The target is a YCII-related domain-containing protein from Kosakonia.

Target sequence: MLYAVTLRWITSPERLEPWREGHKTWLVEGLQQGMVIVAGPLSDNSGGVILLQAQDEKQIEAYLQRDPFIINALVSVERVAVEPGLRSVDFPAQWAAAAKTV

Starting nanobody (VHH), numbered sequentially along its chain: EVQLVESGGGLVQPGGSLTLSCAASGSSSSLYIMAWYRQAPGKKRELVAEITSLRYTYYMDSVKGRFTISRDNAKNSVYLQMNSLRAEDTAVYYCAADTGGPFAFVFHHWGQGTLVTVSS

All structures and changes in binding are computational predictions, unconfirmed by measurement.

## Position 54

Adding L54→G to the binder should make binding tighter. The starting design has no reliable placement on the target, whereas the mutant has one, with G54 in CDR2 grazing target E17. Glycine offers little contact, so the benefit probably comes from removing bulk or freeing the backbone. This mutant becomes the working design.

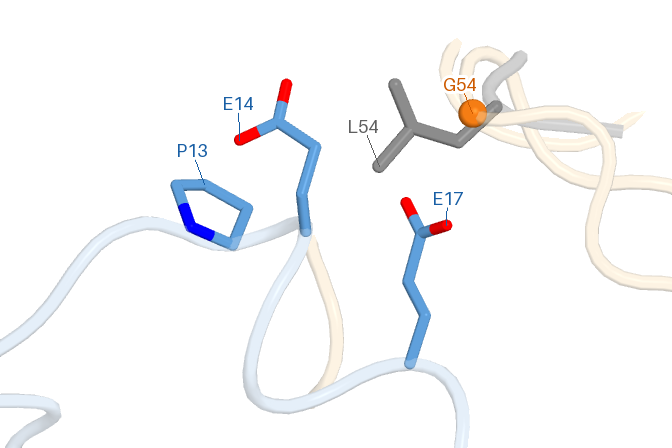
L54→G near target P13, E14 and E17, with the old side chain in gray, the new residue in orange and target residues in blue. These views use one predicted model apiece and draw its polar contacts as dashes; only those that persist from model to model count as bonds in the text.

## Positions 50, 56, 99 and 103

The E50→Y/Y56→N/T99→N/F103→T mutant, built from the working design, is predicted to be much the weaker binder. Beforehand, binder F103 in CDR3 nestles among target L7, W9, L16, P41, G47, G48 and F69, while binder E50 forms salt bridges with target R20 and K24. Binder Y56 rests on target E17 and P18, and binder T99 brushes target N45. The mutant cannot be placed reliably. Underfilling the largely hydrophobic pocket and losing the salt bridges are both plausible causes.

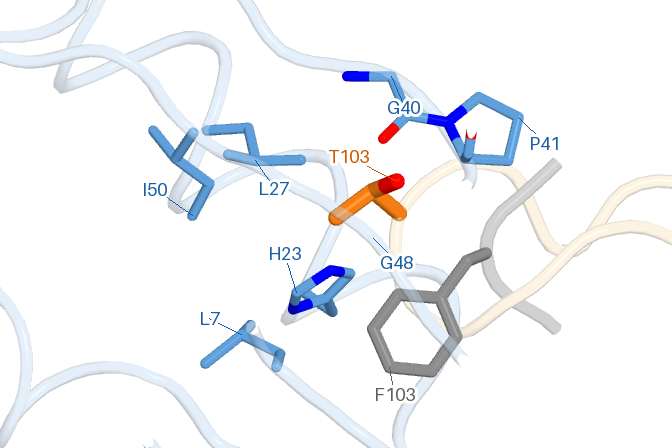
F103→T among target L7, H23, L27 and P41.

## Positions 53 and 103

Carrying S53→G/F103→W, the binder is expected to attach far less firmly. No dependable bound structure emerges. Binder S53 only skims target E17 in the working design, so suspicion falls on tryptophan, which may be too large for the pocket, although a second glycine in CDR2 could also loosen that loop.

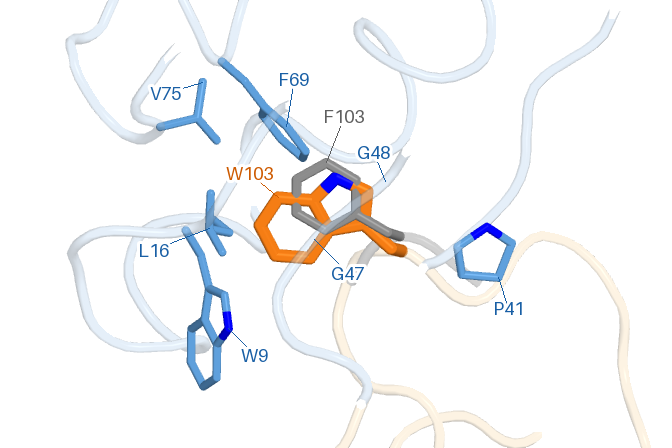
F103→W among target W9, L16, P41 and F69.

## Positions 55 and 101

Given R55→N/G101→Q, predicted binding drops, and the binder's placement becomes uncertain. The original contacts are marginal, binder R55 with target E17 and binder G101 with target R20 and N45, and they do not explain the loss. Glycine may permit a CDR3 turn that glutamine disfavors.

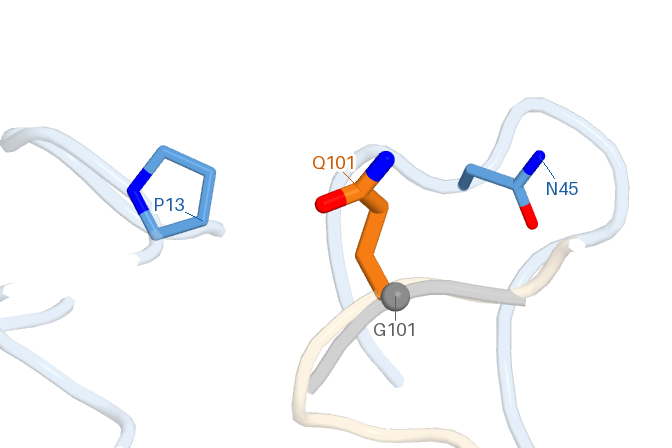
G101→Q near target P13 and N45.

## Positions 58 and 103

With Y58→F/F103→L in place, the binder is modelled to bind much more loosely, with no well-defined complex. Binder Y58, which lies against target E21, loses its hydroxyl, and the pocket-filling ring of binder F103 gives way to a smaller, branched side chain. Hydrophobicity alone may not satisfy the pocket, but the two effects cannot be separated.

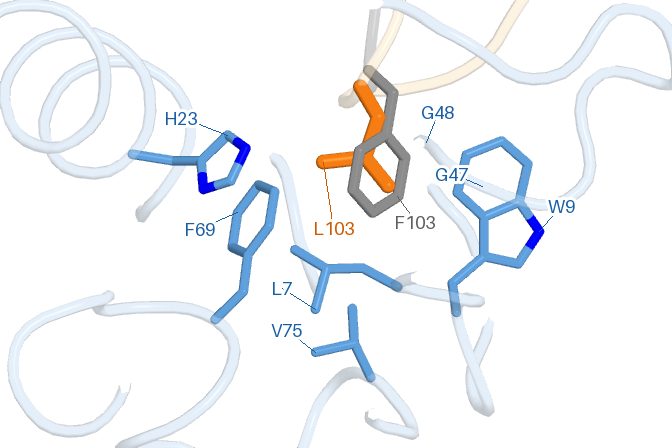
F103→L among target L7, W9, H23 and F69.

## Positions 58 and 104

Adding Y58→N/A104→S should tighten binding. Binder N58 hydrogen-bonds to target E21, where tyrosine merely packs, and an amide is a natural partner for a carboxylate. Binder S104 keeps the backbone hydrogen bond to target R20 and now meets target P41. Elsewhere, binder F105 settles against target R20 and H23, while binder E50 loses its salt bridge to target K24. The gains appear to outweigh that loss, and both replacements enter the working design.

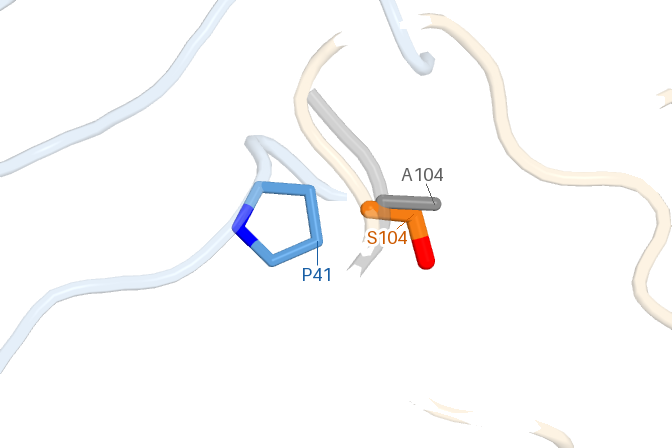
A104→S beside target P41.

## Positions 52, 54 and 58

Built from this new working design, the T52→S/G54→L/N58→Y mutant is computed to be a far weaker binder. It has no settled orientation on the target. Two replacements reverse earlier changes, restoring bulk near target E17 and removing the amide that bonds to target E21. The third alters binder T52, a hydrogen-bond partner of target E17. Any of them could contribute.

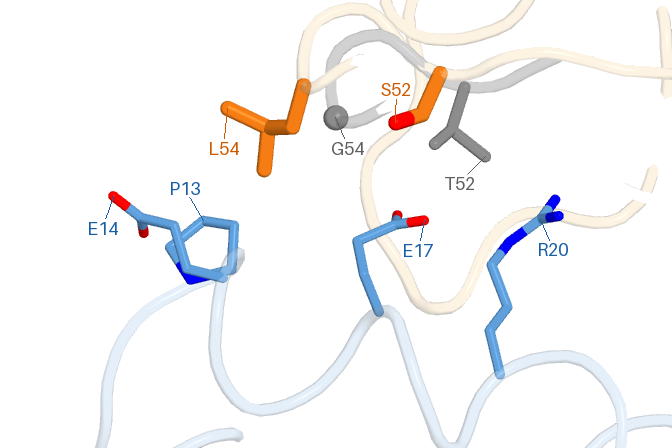
G54→L and T52→S near target P13, E14, E17 and R20.

## Positions 28 and 52

Carrying S28→T/T52→S, the binder should attach much less firmly, and its position is again unresolved. Binder S28 in CDR1 has no lasting target contact, whereas binder T52 bonds to target E17. Serine retains the hydroxyl, so threonine's methyl group may help orient it in this background, though an indirect effect of position 28 remains possible.

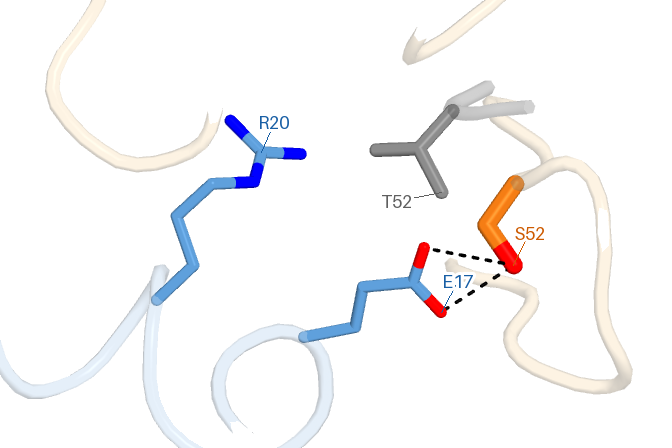
T52→S near target E17 and R20.

## Positions 33, 55 and 107

Given I33→Y/R55→G/F107→Y, predicted binding rises. Binder I33 in CDR1 scarcely reaches target R20, but Y33 lies against target E17 and R20 and hydrogen-bonds to both, as suits a ring bearing a hydroxyl. Neighboring binder Y32 gains packing with target P13 and E14 and a hydrogen bond to E17. Binder E50 is no longer close to the like charge of target E21, although binder T52 loses its bond to target E17 and binder S104 leaves target P41. Neither G55 nor Y107 steadily touches the target, making Y33 the likeliest contributor, though it is not isolated. All three are carried forward.

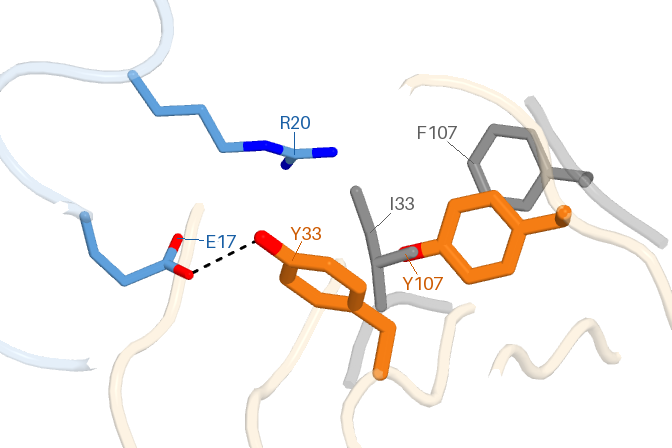
I33→Y and F107→Y, with target E17 and R20.

## Position 32

Once Y32→A is introduced, the binder is expected to bind far more loosely. Alanine cannot reproduce the ring's packing against target P13 and E14 or the hydrogen bond to E17, and no credible binding mode remains. This single replacement suggests that Y32 anchors CDR1 to the target helix.

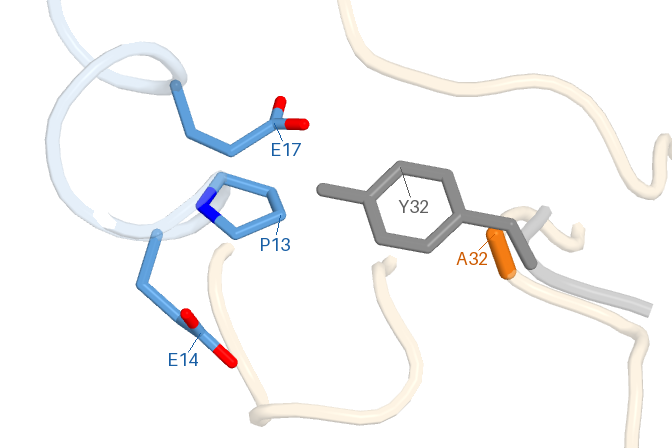
Y32→A beside target P13, E14 and E17.

## Position 52

Adding T52→S alone should make binding much weaker. In the current working design, binder T52 hydrogen-bonds to target E14 and leans on E17. Serine bonds to target E17 instead, while binder Y33 loses its hold on that residue and binder Y32 loses its packing with target E14. Binder E50 also returns close to target E21. The methyl group thus seems to organize the surrounding contacts, and threonine stays.

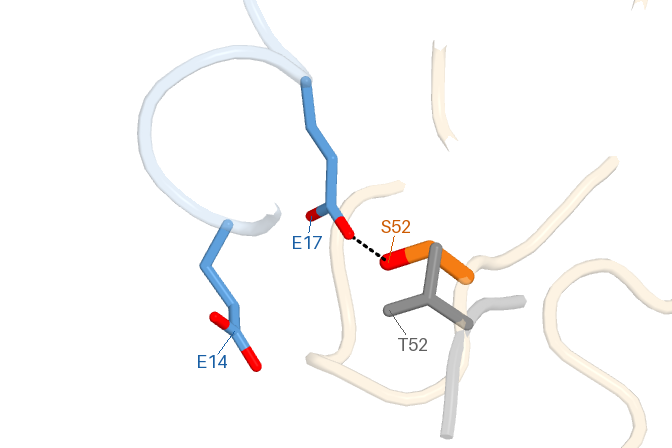
T52→S beside target E14 and E17.

## Positions 31, 52, 53 and 98

The L31→I/T52→S/S53→R/D98→Q mutant is predicted to be a far stronger binder than the working design. Binder R53 forms a salt bridge with target E14, which S53 hardly reaches, and binder S52 both bonds to and rests on target E17. Binder Q98 grazes target R20, while position 31 still makes no stable contact. Binder Y32 trades packing against target E14 for a hydrogen bond to its backbone. Binder S104 and F105 gain packing with target P41 and R20, respectively, and binder Y33 releases target E17.

Since T52→S is unfavorable alone, its effect is apparently offset or altered here, perhaps because arginine takes over the engagement of target E14. All four replacements join the working design.

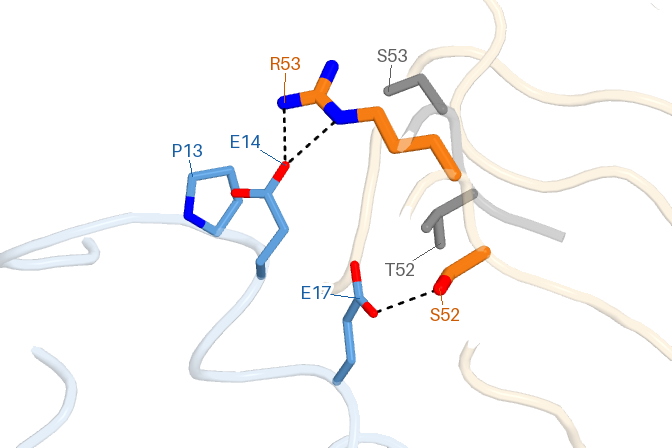
T52→S and S53→R near target P13, E14 and E17.

## Positions 50 and 103

Carrying E50→N/F103→Y, the binder is modelled to attach far less firmly and finds no convincing placement. Asparagine lacks the charge that pairs binder E50 with target R20, and tyrosine brings a hydroxyl to a mostly nonpolar pocket. Either cost might exceed any relief from repulsion by target E21.

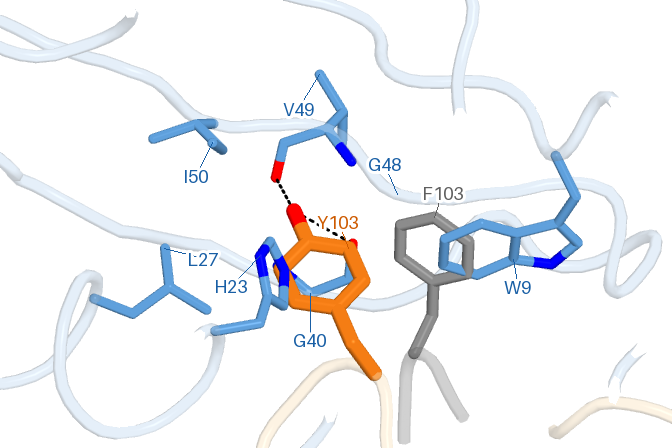
F103→Y among target W9, H23, L27 and I50.

## Positions 32, 99, 102 and 103

Given Y32→N/T99→G/P102→D/F103→L, computed binding drops sharply, and the complex is no longer well defined. The binder loses the aromatic rings of both Y32 and F103. Aspartate puts a charge where binder P102 meets nonpolar target P13 and L16, and glycine may loosen the backbone through which binder T99 bonds to target N45. The earlier alanine mutant suggests that losing Y32 could suffice.

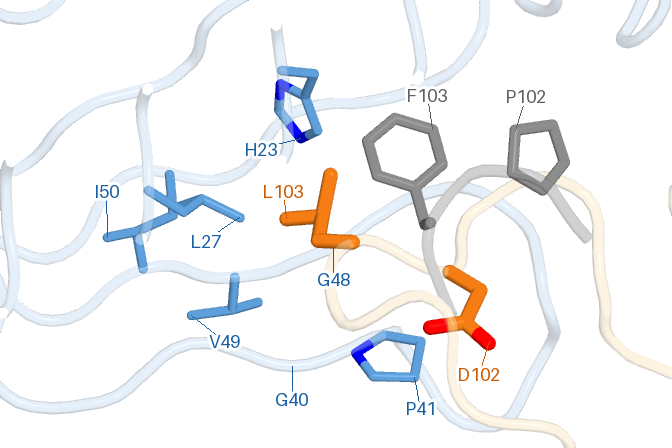
F103→L and P102→D, with target H23, L27, P41 and I50.

## Positions 33, 99, 104 and 108

With Y33→L/T99→S/S104→A/H108→K in place, the binder should bind much more loosely. Binder L33 only brushes target R20, against which tyrosine packs, and binder Y32 loses its bond to the backbone of target E14. Binder S99 and A104 preserve their predecessors' contacts, K108 makes no steady contact, and binder P102 gains packing with target R20. A weakened CDR1 grip is plausible, though these modest changes only partly explain so large a loss.

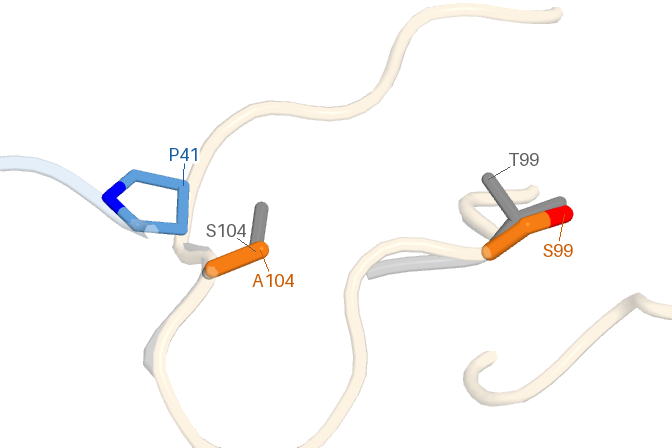
S104→A and T99→S, with target P41.

## Glutamate at position 56

Adding Y56→E should weaken binding. Glutamate still lies against target E17 but loses tyrosine's contact with target P18. It also brings negative charge to an acidic helix, which probably adds to the cost.

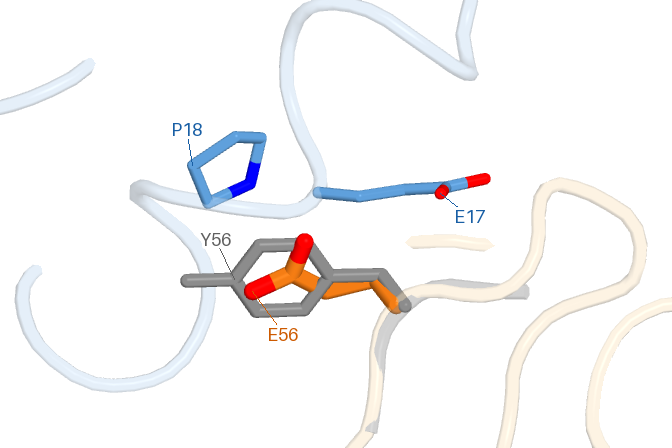
Y56→E beside target E17 and P18.

## Histidine at position 56

The Y56→H mutant is predicted to bind neither more strongly nor more weakly than the working design. Histidine preserves the packing against target E17 and P18, suggesting that a flat ring is what matters here. With no clear gain, tyrosine is retained.

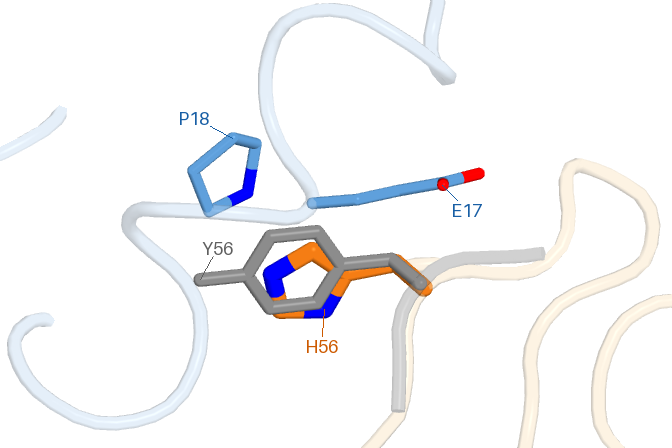
Y56→H beside target E17 and P18.

## The final design and the target's preferences

The best design carries L31→I/I33→Y/T52→S/S53→R/L54→G/R55→G/Y58→N/D98→Q/A104→S/F107→Y. It is predicted to bind far better than the starting nanobody, through a confidently modelled interface.

Final sequence: EVQLVESGGGLVQPGGSLTLSCAASGSSSSIYYMAWYRQAPGKKRELVAEISRGGYTNYMDSVKGRFTISRDNAKNSVYLQMNSLRAEDTAVYYCAAQTGGPFSFVYHHWGQGTLVTVSS

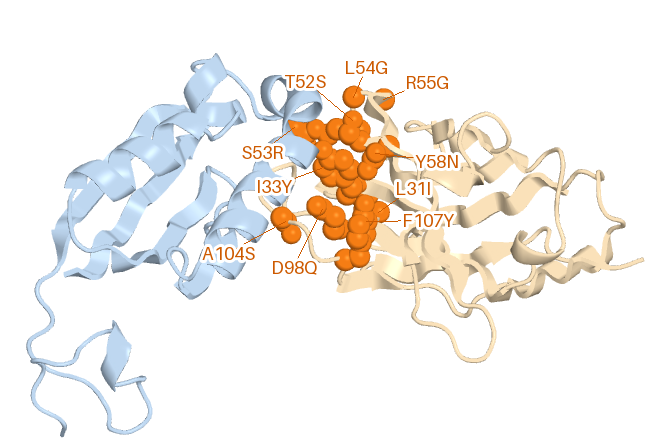
The whole final complex, with the target in pale blue, the binder in pale orange and side chains that differ from the start as orange spheres.

The predictions favor a hydrophobic anchor in CDR3, with binder F103 in the pocket around target L7, W9, L16 and F69. Every mutant bearing threonine, leucine, tryptophan or tyrosine there fares much worse, although each also carries other replacements. Around this anchor, binder P102 covers target P13 and L16, binder F105 rests on target R20, H23 and K24, and the backbones of binder T99 and S104 bond to target N45 and R20, respectively.

Along the target's charged helix, the predictions favor rings and complementary polar groups: tyrosines at binder positions 32 and 33, tyrosine or histidine at 56, R53 opposite target E14, E50 opposite target R20, and N58 opposite target E21. Glycine is preferred to leucine at binder position 54, and serine at 52 succeeds only alongside R53 and its accompanying replacements. The predictions argue against shrinking the CDR1 tyrosines, placing an acid at position 56 and, less certainly, neutralizing E50 or replacing G101.